User: The target is a CHAT domain-containing protein from a Bacteroidota bacterium: MNYLLIDESDPGDIFECEGEVLKTFFSSTKIFNSKESLELIRKNNHIEQRLKKNDSNYFNIVQFSAHGNYTAKTRTNLEYSAIVKRRGTKDTEIFRPDSIVRTGLKTDIFFSTNCETFNSLFIDVIKHYKGVSNFIAPVNSPYIGNTLIFSMMFYNILLRRIRINATKITNENIIESFKLAKSSYKKYNSKEDFRLYNCKYDKVFK
The starting binder is an antibody Fv, numbered sequentially along each chain: VH: EVQLVQSGAEVKKPGESLRISCKGSGYTSTVLVISWVRQMPGKGLEWMGRIWVYFNSANYSPSFQGHVTLSADKSISTAYLQWSSLKASDTAIYYCARFGTPNKPDEESWGQGTLVTVSS VL: DIQMTQSPSSLSASVGDRVTITCRASQSIDDDLNWYQQKPGKAPKLLIYAASNLKSGVPSRFSGRLSGTDFTLTISSLQPEDFATYYCQQDDSLSFTFGQGTKVEIK

The predicted pose of the binder on its target:
């Protein structure tokens, strides 16, 4: 399993630890396997350039923890969407929907915890690019702590399924793990609206 | 129904520049993705690259990277294929195509093709 | 980079014959393979997607199969209108790769 964690959450947030917590979580759940890798990227305004330099841009899991920004008439009629690094009231754009294409990023799961990134611009790029098999992101603006809780619910369920069955990561395992994580999370907090887009089936799971 | 209409045939000399166009209509998505496919005389099909018209962002086949430029004007839903310096080996029919999304093959459409002839 | 090896490059057959065209991928591509038909002077036309699914309006005499990295297009009973060149096409996230083509000539 190859993991890429990108954490550009706001410096000084009490939850500025999402990337480090997930790094520890994935490290502690690894079977001793020299072929697994984990990378955490922080304090980098040039993520797109960083990803272009990789010899292989394939990861089983990419988690992107930063902020979302957009301009829209409605959520389905967006004119702009980006993942941003936020410092005070200033947003610095670090990743756009078309950055997926320009970097050649391939992944079984692109998990965005960034506000309102489950939108038509990201989905339309993923739909036509086909290198991101599953896109998980919120429709609304979740609290940072709650994004971590949901992420860990999902990853714990997914990794247990893969390890118990000694199987590869698959669309079926990802979709079923998302459904179970979503069902469990709603009992805790029904406010955040994470969704999964699966590219192969061209289908949204709520 | 999506329609793709290409610019007309071109006759050029080696070293000249050229830009051909592909205009899309009849689609409801805010994102139009256009691929370009070359077919040399008596030869097979070669995918050259594609462009996301809305973003003016393209990716290229390794064989064509650096040899052509893809661009777009979203205000008129038009994609462009451009050479800065044509060669005789660029003589071909160039198709634009919108490939279908997963499980929606009926959305696929092709332009009529543009014949480009490069001769001294 | 994925290479698609298509065979034969050409064949001649009579109306009513069963025709089989083969495409091999250089590595596993699951079912991400399409089959196209192109008649002279026309744009290519999609016949089969995801290795085995007929596009709407395509005659049932066309079928597709996969086994590992080997893909086949079969025309169960060749008709006069099936004179064309056939291409397999791999659909990858970074690039698309066409096979070399198979020209089918009617005797």
């Amino acid at each position: 399993m190859n993991y890429l964690l990108i954490d550009e959450s706001d410096p000084g947030d009490i939850f500025e630890c999402e990337g480090e917590v997930l790094k520890t979580f994935f490290s502690s759940t690894k079977i001793f396997n020299s072929k697994e890798s984990l990378e955490l990227i922080r304090k980098n305004n040039h993520i797109e350039q960083r990803l272009k330099k990789n010899d292989s841009n394939y990861f089983n899991i990419v988690q992107f923890s930063a902020h979302g920004n957009y301009t829209a008439k409605t959520r389905t009629n967006l004119e702009y969407s980006a993942i941003v690094k936020r410092r005070g009231t200033k947003d610095t754009e670090i990743f756009r929907p078309d950055s997926i294409v320009r970097t050649g990023l391939k992944t079984d799961i692109f998990f965005s915890t960034n506000c309102e990134t489950f939108n038509s611009l990201f989905i339309d790029v993923i739909k036509h690019y086909k290198g991101v098999s599953n896109f998980i992101a919120p429709v609304n603006s979740p609290y940072i702590g709650n994004t971590l809780i949901f992420s860990m619910m999902f990853y714990n369920i997914l990794l247990r399924r893969i390890r118990i069955n000694a199987t590869k990561i698959t669309n079926e395992n990802i979709i079923e793990s998302f459904k179970l994580a979503k069902s469990s999370y709603k009992k805790y907090n029904s406010k955040e609206d994470f969704r999964l887009y699966n590219c192969k089936y061209d289908k949204v799971f709520k | 129904e999506v329609q793709l209409v290409q610019s007309g045939a071109e006759v050029k000399k080696p070293g000249e520049s050229l830009r051909i166009s592909c205009k899309g209509s009849g689609y409801t998505s805010t994102v139009l993705v256009i691929s370009w496919v070359r077919q040399m005389p008596g030869k097979g099909l070669e995918w050259m690259g594609r462009i996301w018209v809305y973003f003016n962002s393209a990716n290229y086949s390794p064989s064509f990277q650096g040899h052509v430029t893809l661009s777009a004007d979203k205000s008129i839903s038009t994609a462009y294929l451009q050479w800065s310096s044509l060669k005789a080996s660029d003589t071909a029919i160039y198709y634009c195509a919108r490939f279908g999304t997963p499980n929606k093959p009926d959305e696929e459409s092709w332009g009529q093709g543009t014949l480009v002839t490069v001769s001294s | 980079d994925i290479q698609m090896t298509q065979s034969p490059s050409s064949l001649s057959a009579s109306v009513g014959d069963r025709v089989t065209i083969t495409c091999r991928a250089s590595q596993s591509i699951d079912d991400d393979l399409n089959w196209y038909q192109q008649k002279p002077g026309k744009a290519p036309k999609l016949l089969i997607y995801a290795a085995s699914n007929l596009k709407s309006g395509v005659p049932s005499r066309f079928s597709g199969r996969l086994s590992g990295t080997d893909f086949t297009l079969t025309i169960s009973s060749l008709q006069p209108e099936d004179f064309a060149t056939y291409y397999c096409q791999q659909d990858d996230s970074l690039s698309f790769t066409f096979g070399q083509g198979t020209k089918v000539e009617i005797k």
Where do they meet?

Reply: Heavy-chain CDR-H2 covers a helical patch of the target that includes V101, L121, V125, H128 and Y129. CDR-H1 reaches target D124, CDR-H3 lies near target Y201, and light-chain aspartates pair with target K106, K130 and K200. All structures and binding effects here are computed by a model, not measured.

User: Does heavy-chain W52M improve binding?

Reply: No, it is a predicted regression. In the parent, the best design so far, W52 rests against target V101, V125, H128 and Y129. With methionine, the model finds no reliable placement for the antibody. A thin, flexible side chain probably cannot replace a ring across that surface.

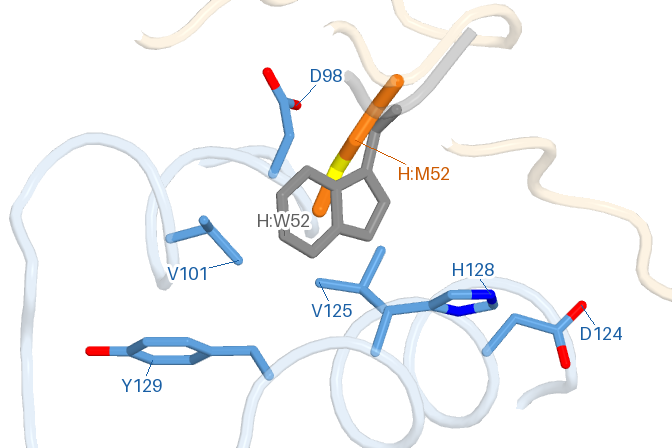
Heavy-chain W52M near target V101, V125, H128 and Y129, with the old side chain gray, the new one orange and the target's residues blue. In every panel, a dashed line is a polar contact in that particular model; the text follows the consensus of the predictions, so the two can differ.

User: Would heavy-chain S29N make the complex more or less stable?

Reply: More stable, by prediction. Asparagine keeps serine's hydrogen bond to target D124. Its neighbor T30 gains a bond to target S120, while V31 gains packing on target L121 and a backbone bond to D124. A better-seated CDR-H1 may outweigh some packing lost in CDR-H3 and CDR-L3. This mutant becomes the parent.

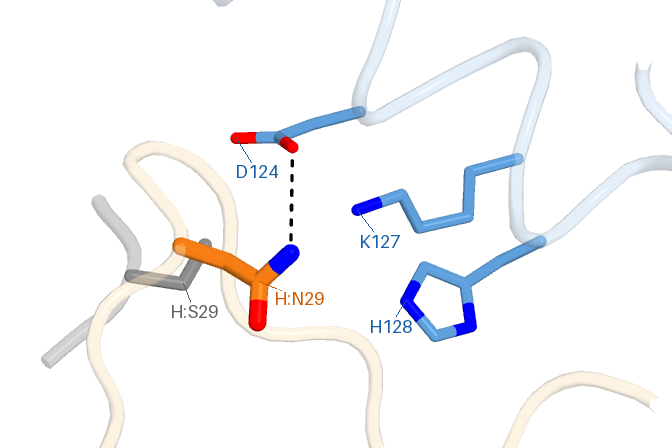
Heavy-chain S29N beside target D124, K127 and H128.

User: With heavy-chain T30N, does the antibody hold on as well?

Reply: No, it is expected to hold less well. T30 bonds to target S120 and D124 and packs on L121, whereas asparagine bonds only to D124. Heavy-chain N29 and V31 also lose their bonds to D124, suggesting that the loop's fit suffers. T30 stays.

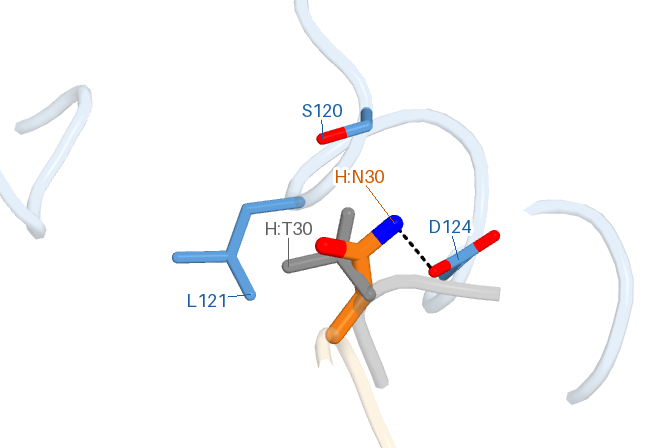
Heavy-chain T30N with target S120, L121 and D124.

User: Does heavy-chain N29Y/F99V with light-chain S93R make it stickier?

Reply: No, far less sticky in the model, so the parent stands. There, N29 bonds to target D124, F99 grazes target H128, and S93 bonds to target K106 and packs on Y129. The mutant has no dependable docking. Arginine could repel K106, but the three mutations cannot be separated.

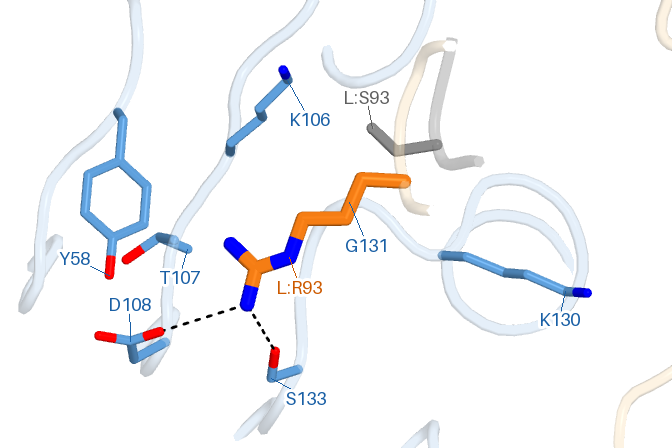
Light-chain S93R near target K106, K130 and G131.

User: Does heavy-chain F55V improve recognition?

Reply: No, predicted recognition worsens sharply. F55 nestles among target P97, D98, L121 and V125, and with valine the binding arrangement becomes uncertain. Valine is hydrophobic too, but presumably too short to span those residues. F55 is kept.

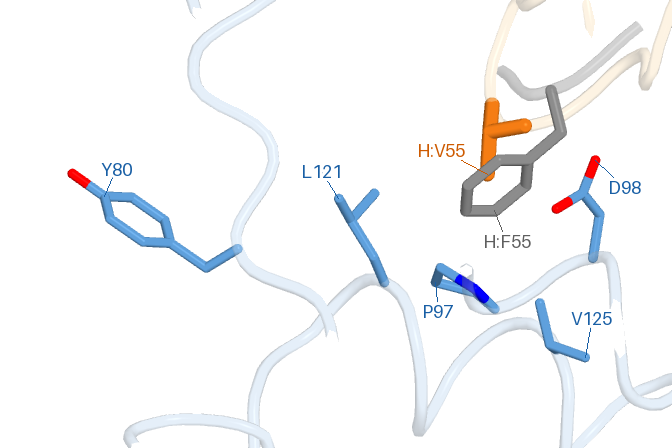
Heavy-chain F55V among target Y80, P97, D98, L121 and V125.

User: Would heavy-chain P102I outcompete the parent?

Reply: No, it is predicted to lose badly and is dropped. P102 only brushes target K130 and K200, yet the mutant cannot be docked with confidence. Such light contact does not explain the loss; proline's rigid backbone may help shape CDR-H3.

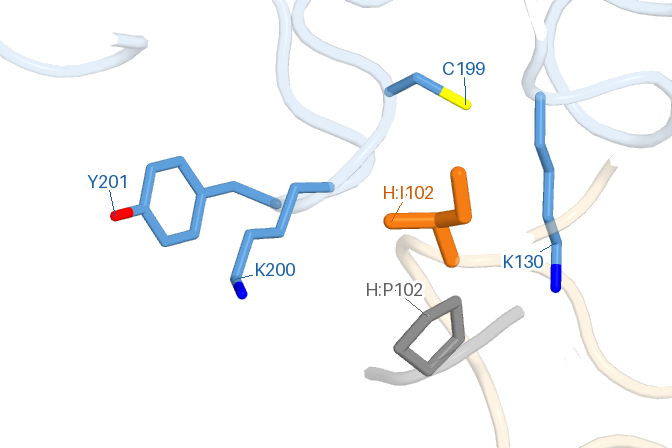
Heavy-chain P102I, laid onto the parent's pose, near target K130, C199, K200 and Y201.

User: Is heavy-chain N29S/N103K/P105E an improvement?

Reply: No, a large computed regression, leaving the parent unchanged. N103 packs on target Y201 and bonds to the backbone of K200 and Y201, while P105 makes no lasting contact. The mutant has no trustworthy pose. Serine at 29 already bonds to target D124 in the starting design, so suspicion falls on the CDR-H3 pair.

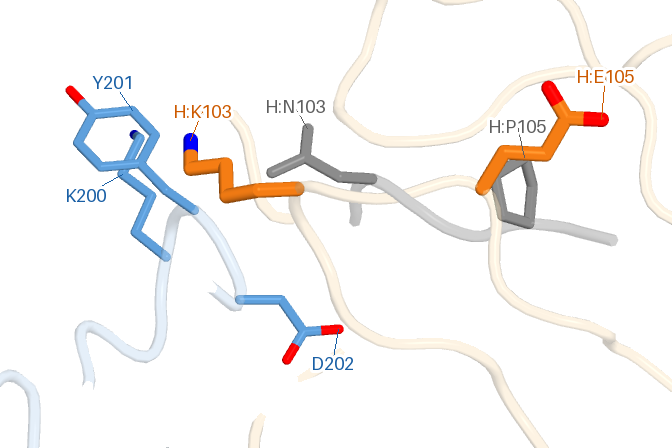
Heavy-chain N103K/P105E, laid onto the parent's pose, near target K200, Y201 and D202.

User: Is the complex more or less stable with heavy-chain G100P?

Reply: Less stable, the model says. Neither residue makes sustained contact with the target. Heavy-chain T101 and light-chain L94 gain packing, but heavy-chain N29 and T30 lose their bonds to target D124 and S120. Restricting the backbone here may shift how the antibody sits. Glycine stays.

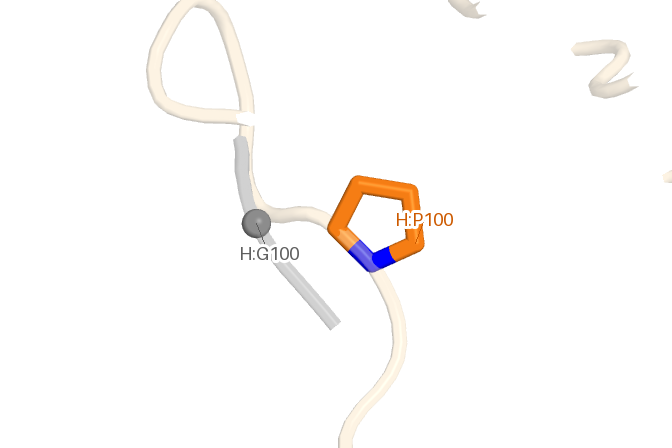
Heavy-chain G100P, with no target residue close enough to draw.

User: Does heavy-chain V31R/P102A with light-chain L94F hold on as well as the parent?

Reply: No, its predicted hold is much weaker, and it is discarded. In the parent, V31 packs on target L121 and D124, P102 skims target K130 and K200, and L94 lies against target K106 and Y129. No convincing complex emerges for the mutant. Crowding at 31 or 94 and loosening of CDR-H3 are all possible causes.

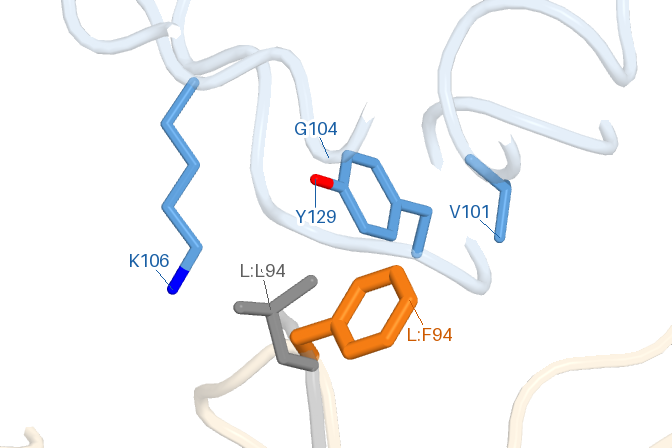
Light-chain L94F near target V101, G104, K106 and Y129.

User: Is heavy-chain W52F/S57T with light-chain D31N stickier?

Reply: Yes, it is predicted to be stickier and becomes the parent. F52 keeps tryptophan's partners, target V101, V125, H128 and Y129. T57 retains the bond to target D98 and adds packing on V101 and R102, plausibly through its extra methyl group. N31 hydrogen-bonds to target K200 in place of a salt bridge. The gain comes despite heavy-chain N29 and T30 losing bonds to target D124 and S120, and no single mutation can claim it.

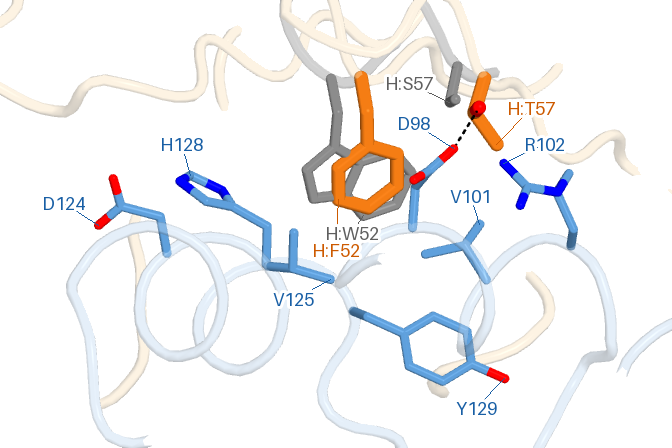
Heavy-chain W52F/S57T against target D98, V101, R102, V125, H128 and Y129.

User: Does light-chain L94V give better recognition?

Reply: Yes, modelled recognition improves, and V94 is carried forward. Valine keeps leucine's packing on target K106 and Y129 but leaves G104. Heavy-chain N59 now reaches Y129, and heavy-chain T101 and N103 gain hydrogen bonds to target D202, although salt bridges to D202 and K130 disappear. The smaller side chain may let neighboring loops settle better.

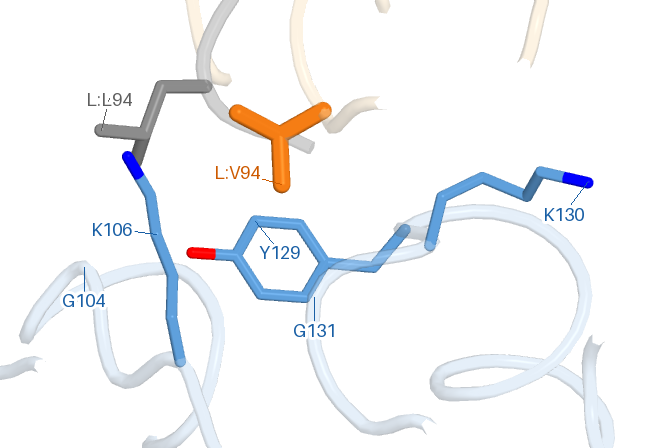
Light-chain L94V beside target G104, K106 and Y129.

User: Would heavy-chain N29S/T30K/D106P outcompete that parent?

Reply: Yes, it is expected to, and it takes over as parent. S29 restores the bond to target D124 that N29 has lost. Where T30 just skims D124, the longer K30 bonds to target N77 and packs on L78. Heavy-chain Y54 also regains its bond to the backbone of target E79. Position 106 has no regular contact before or after. Lysine's reach is an appealing explanation, but it is not isolated.

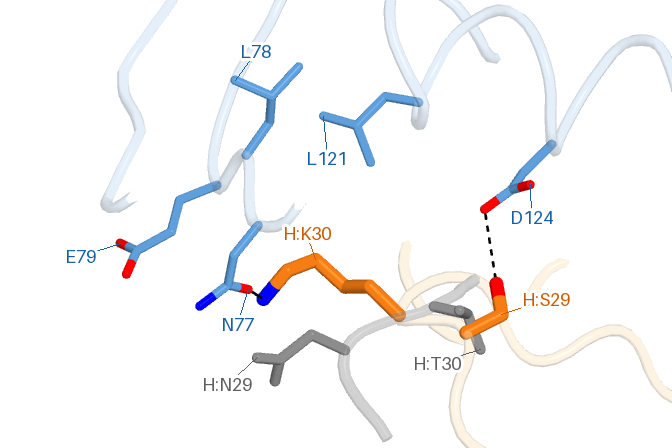
Heavy-chain N29S/T30K near target N77, L78, E79 and D124.

User: Does heavy-chain K30T with light-chain I29D/V94F improve binding?

Reply: No, predicted binding falls steeply, so the parent remains. T30 gives up target N77 and L78 for a faint touch on L121. F94 keeps target K106 but loses Y129. Light-chain position 29 stays off the target, yet nearby N31 and D32 lose their links to target K200, perhaps because aspartate disturbs CDR-L1. Any of these could contribute, despite some added CDR-H3 packing.

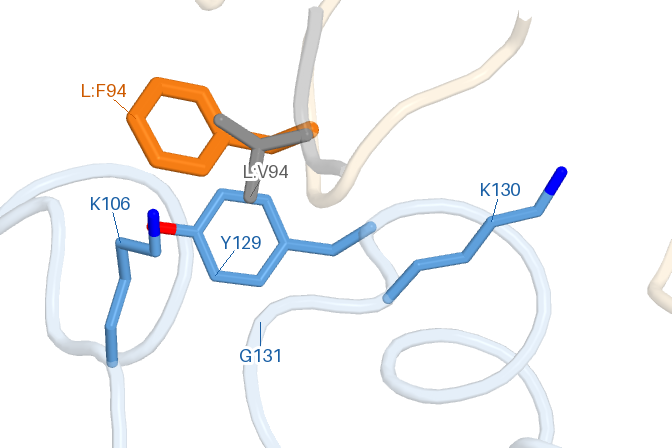
Light-chain V94F beside target K106, Y129, K130 and G131.

User: Would heavy-chain R50H/F52W with light-chain D30M make the complex more or less stable?

Reply: Much less stable, by computation, so it is set aside. H50 lacks arginine's hydrogen bond to the backbone of target H128. M30 loses aspartate's salt bridge and packing with target K200, and light-chain N31 and D32 let go of that lysine too. W52 touches the same residues as F52, so the lost polar contacts seem the likelier cause.

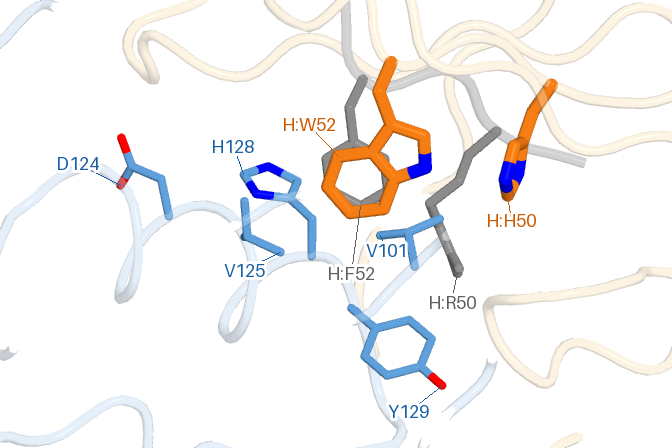
Heavy-chain R50H/F52W near target V101, V125, H128 and Y129.

User: Which design is best overall?

Reply: The one carrying heavy-chain T30K/W52F/S57T/D106P and light-chain D31N/L94V, with heavy-chain position 29 back at serine. It has a confidently modelled interface and is predicted to bind far better than the start: VH: EVQLVQSGAEVKKPGESLRISCKGSGYTSKVLVISWVRQMPGKGLEWMGRIFVYFNTANYSPSFQGHVTLSADKSISTAYLQWSSLKASDTAIYYCARFGTPNKPPEESWGQGTLVTVSS VL: DIQMTQSPSSLSASVGDRVTITCRASQSIDNDLNWYQQKPGKAPKLLIYAASNLKSGVPSRFSGRLSGTDFTLTISSLQPEDFATYYCQQDDSVSFTFGQGTKVEIK

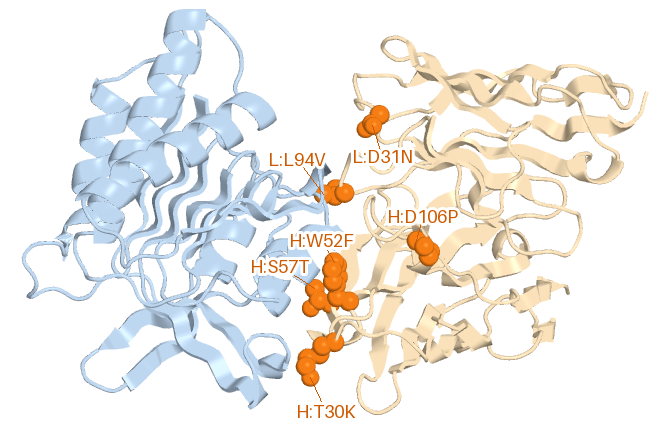
The whole final complex, with the target pale blue, the binder pale orange and side chains that differ from the start as orange spheres.

User: What does this target want from a binder?

Reply: The predictions favor aromatic rings on its helical patch: phenylalanine or tryptophan at heavy-chain 52 against target V101, V125, H128 and Y129, and phenylalanine at heavy-chain 55 against target P97, L121 and V125. At light-chain 94, beside target K106 and Y129, they prefer compact valine to leucine.

Around that core, the best design offers polar partners, though their evidence comes mostly from combined mutations. Heavy-chain S29 meets target D124, K30 meets N77, R50 meets the H128 backbone, T57 meets D98 and R102, and T101 and N103 meet D202. Light-chain D30, N31 and D32 give target K200 acidic and polar company.

The predictions argue against trading the rings at heavy-chain 52 and 55 for aliphatic side chains, and against heavy-chain T30N, G100P and P102I. More tentatively, they disfavor phenylalanine at light-chain 94 and changes that pull CDR-L1 off target K200.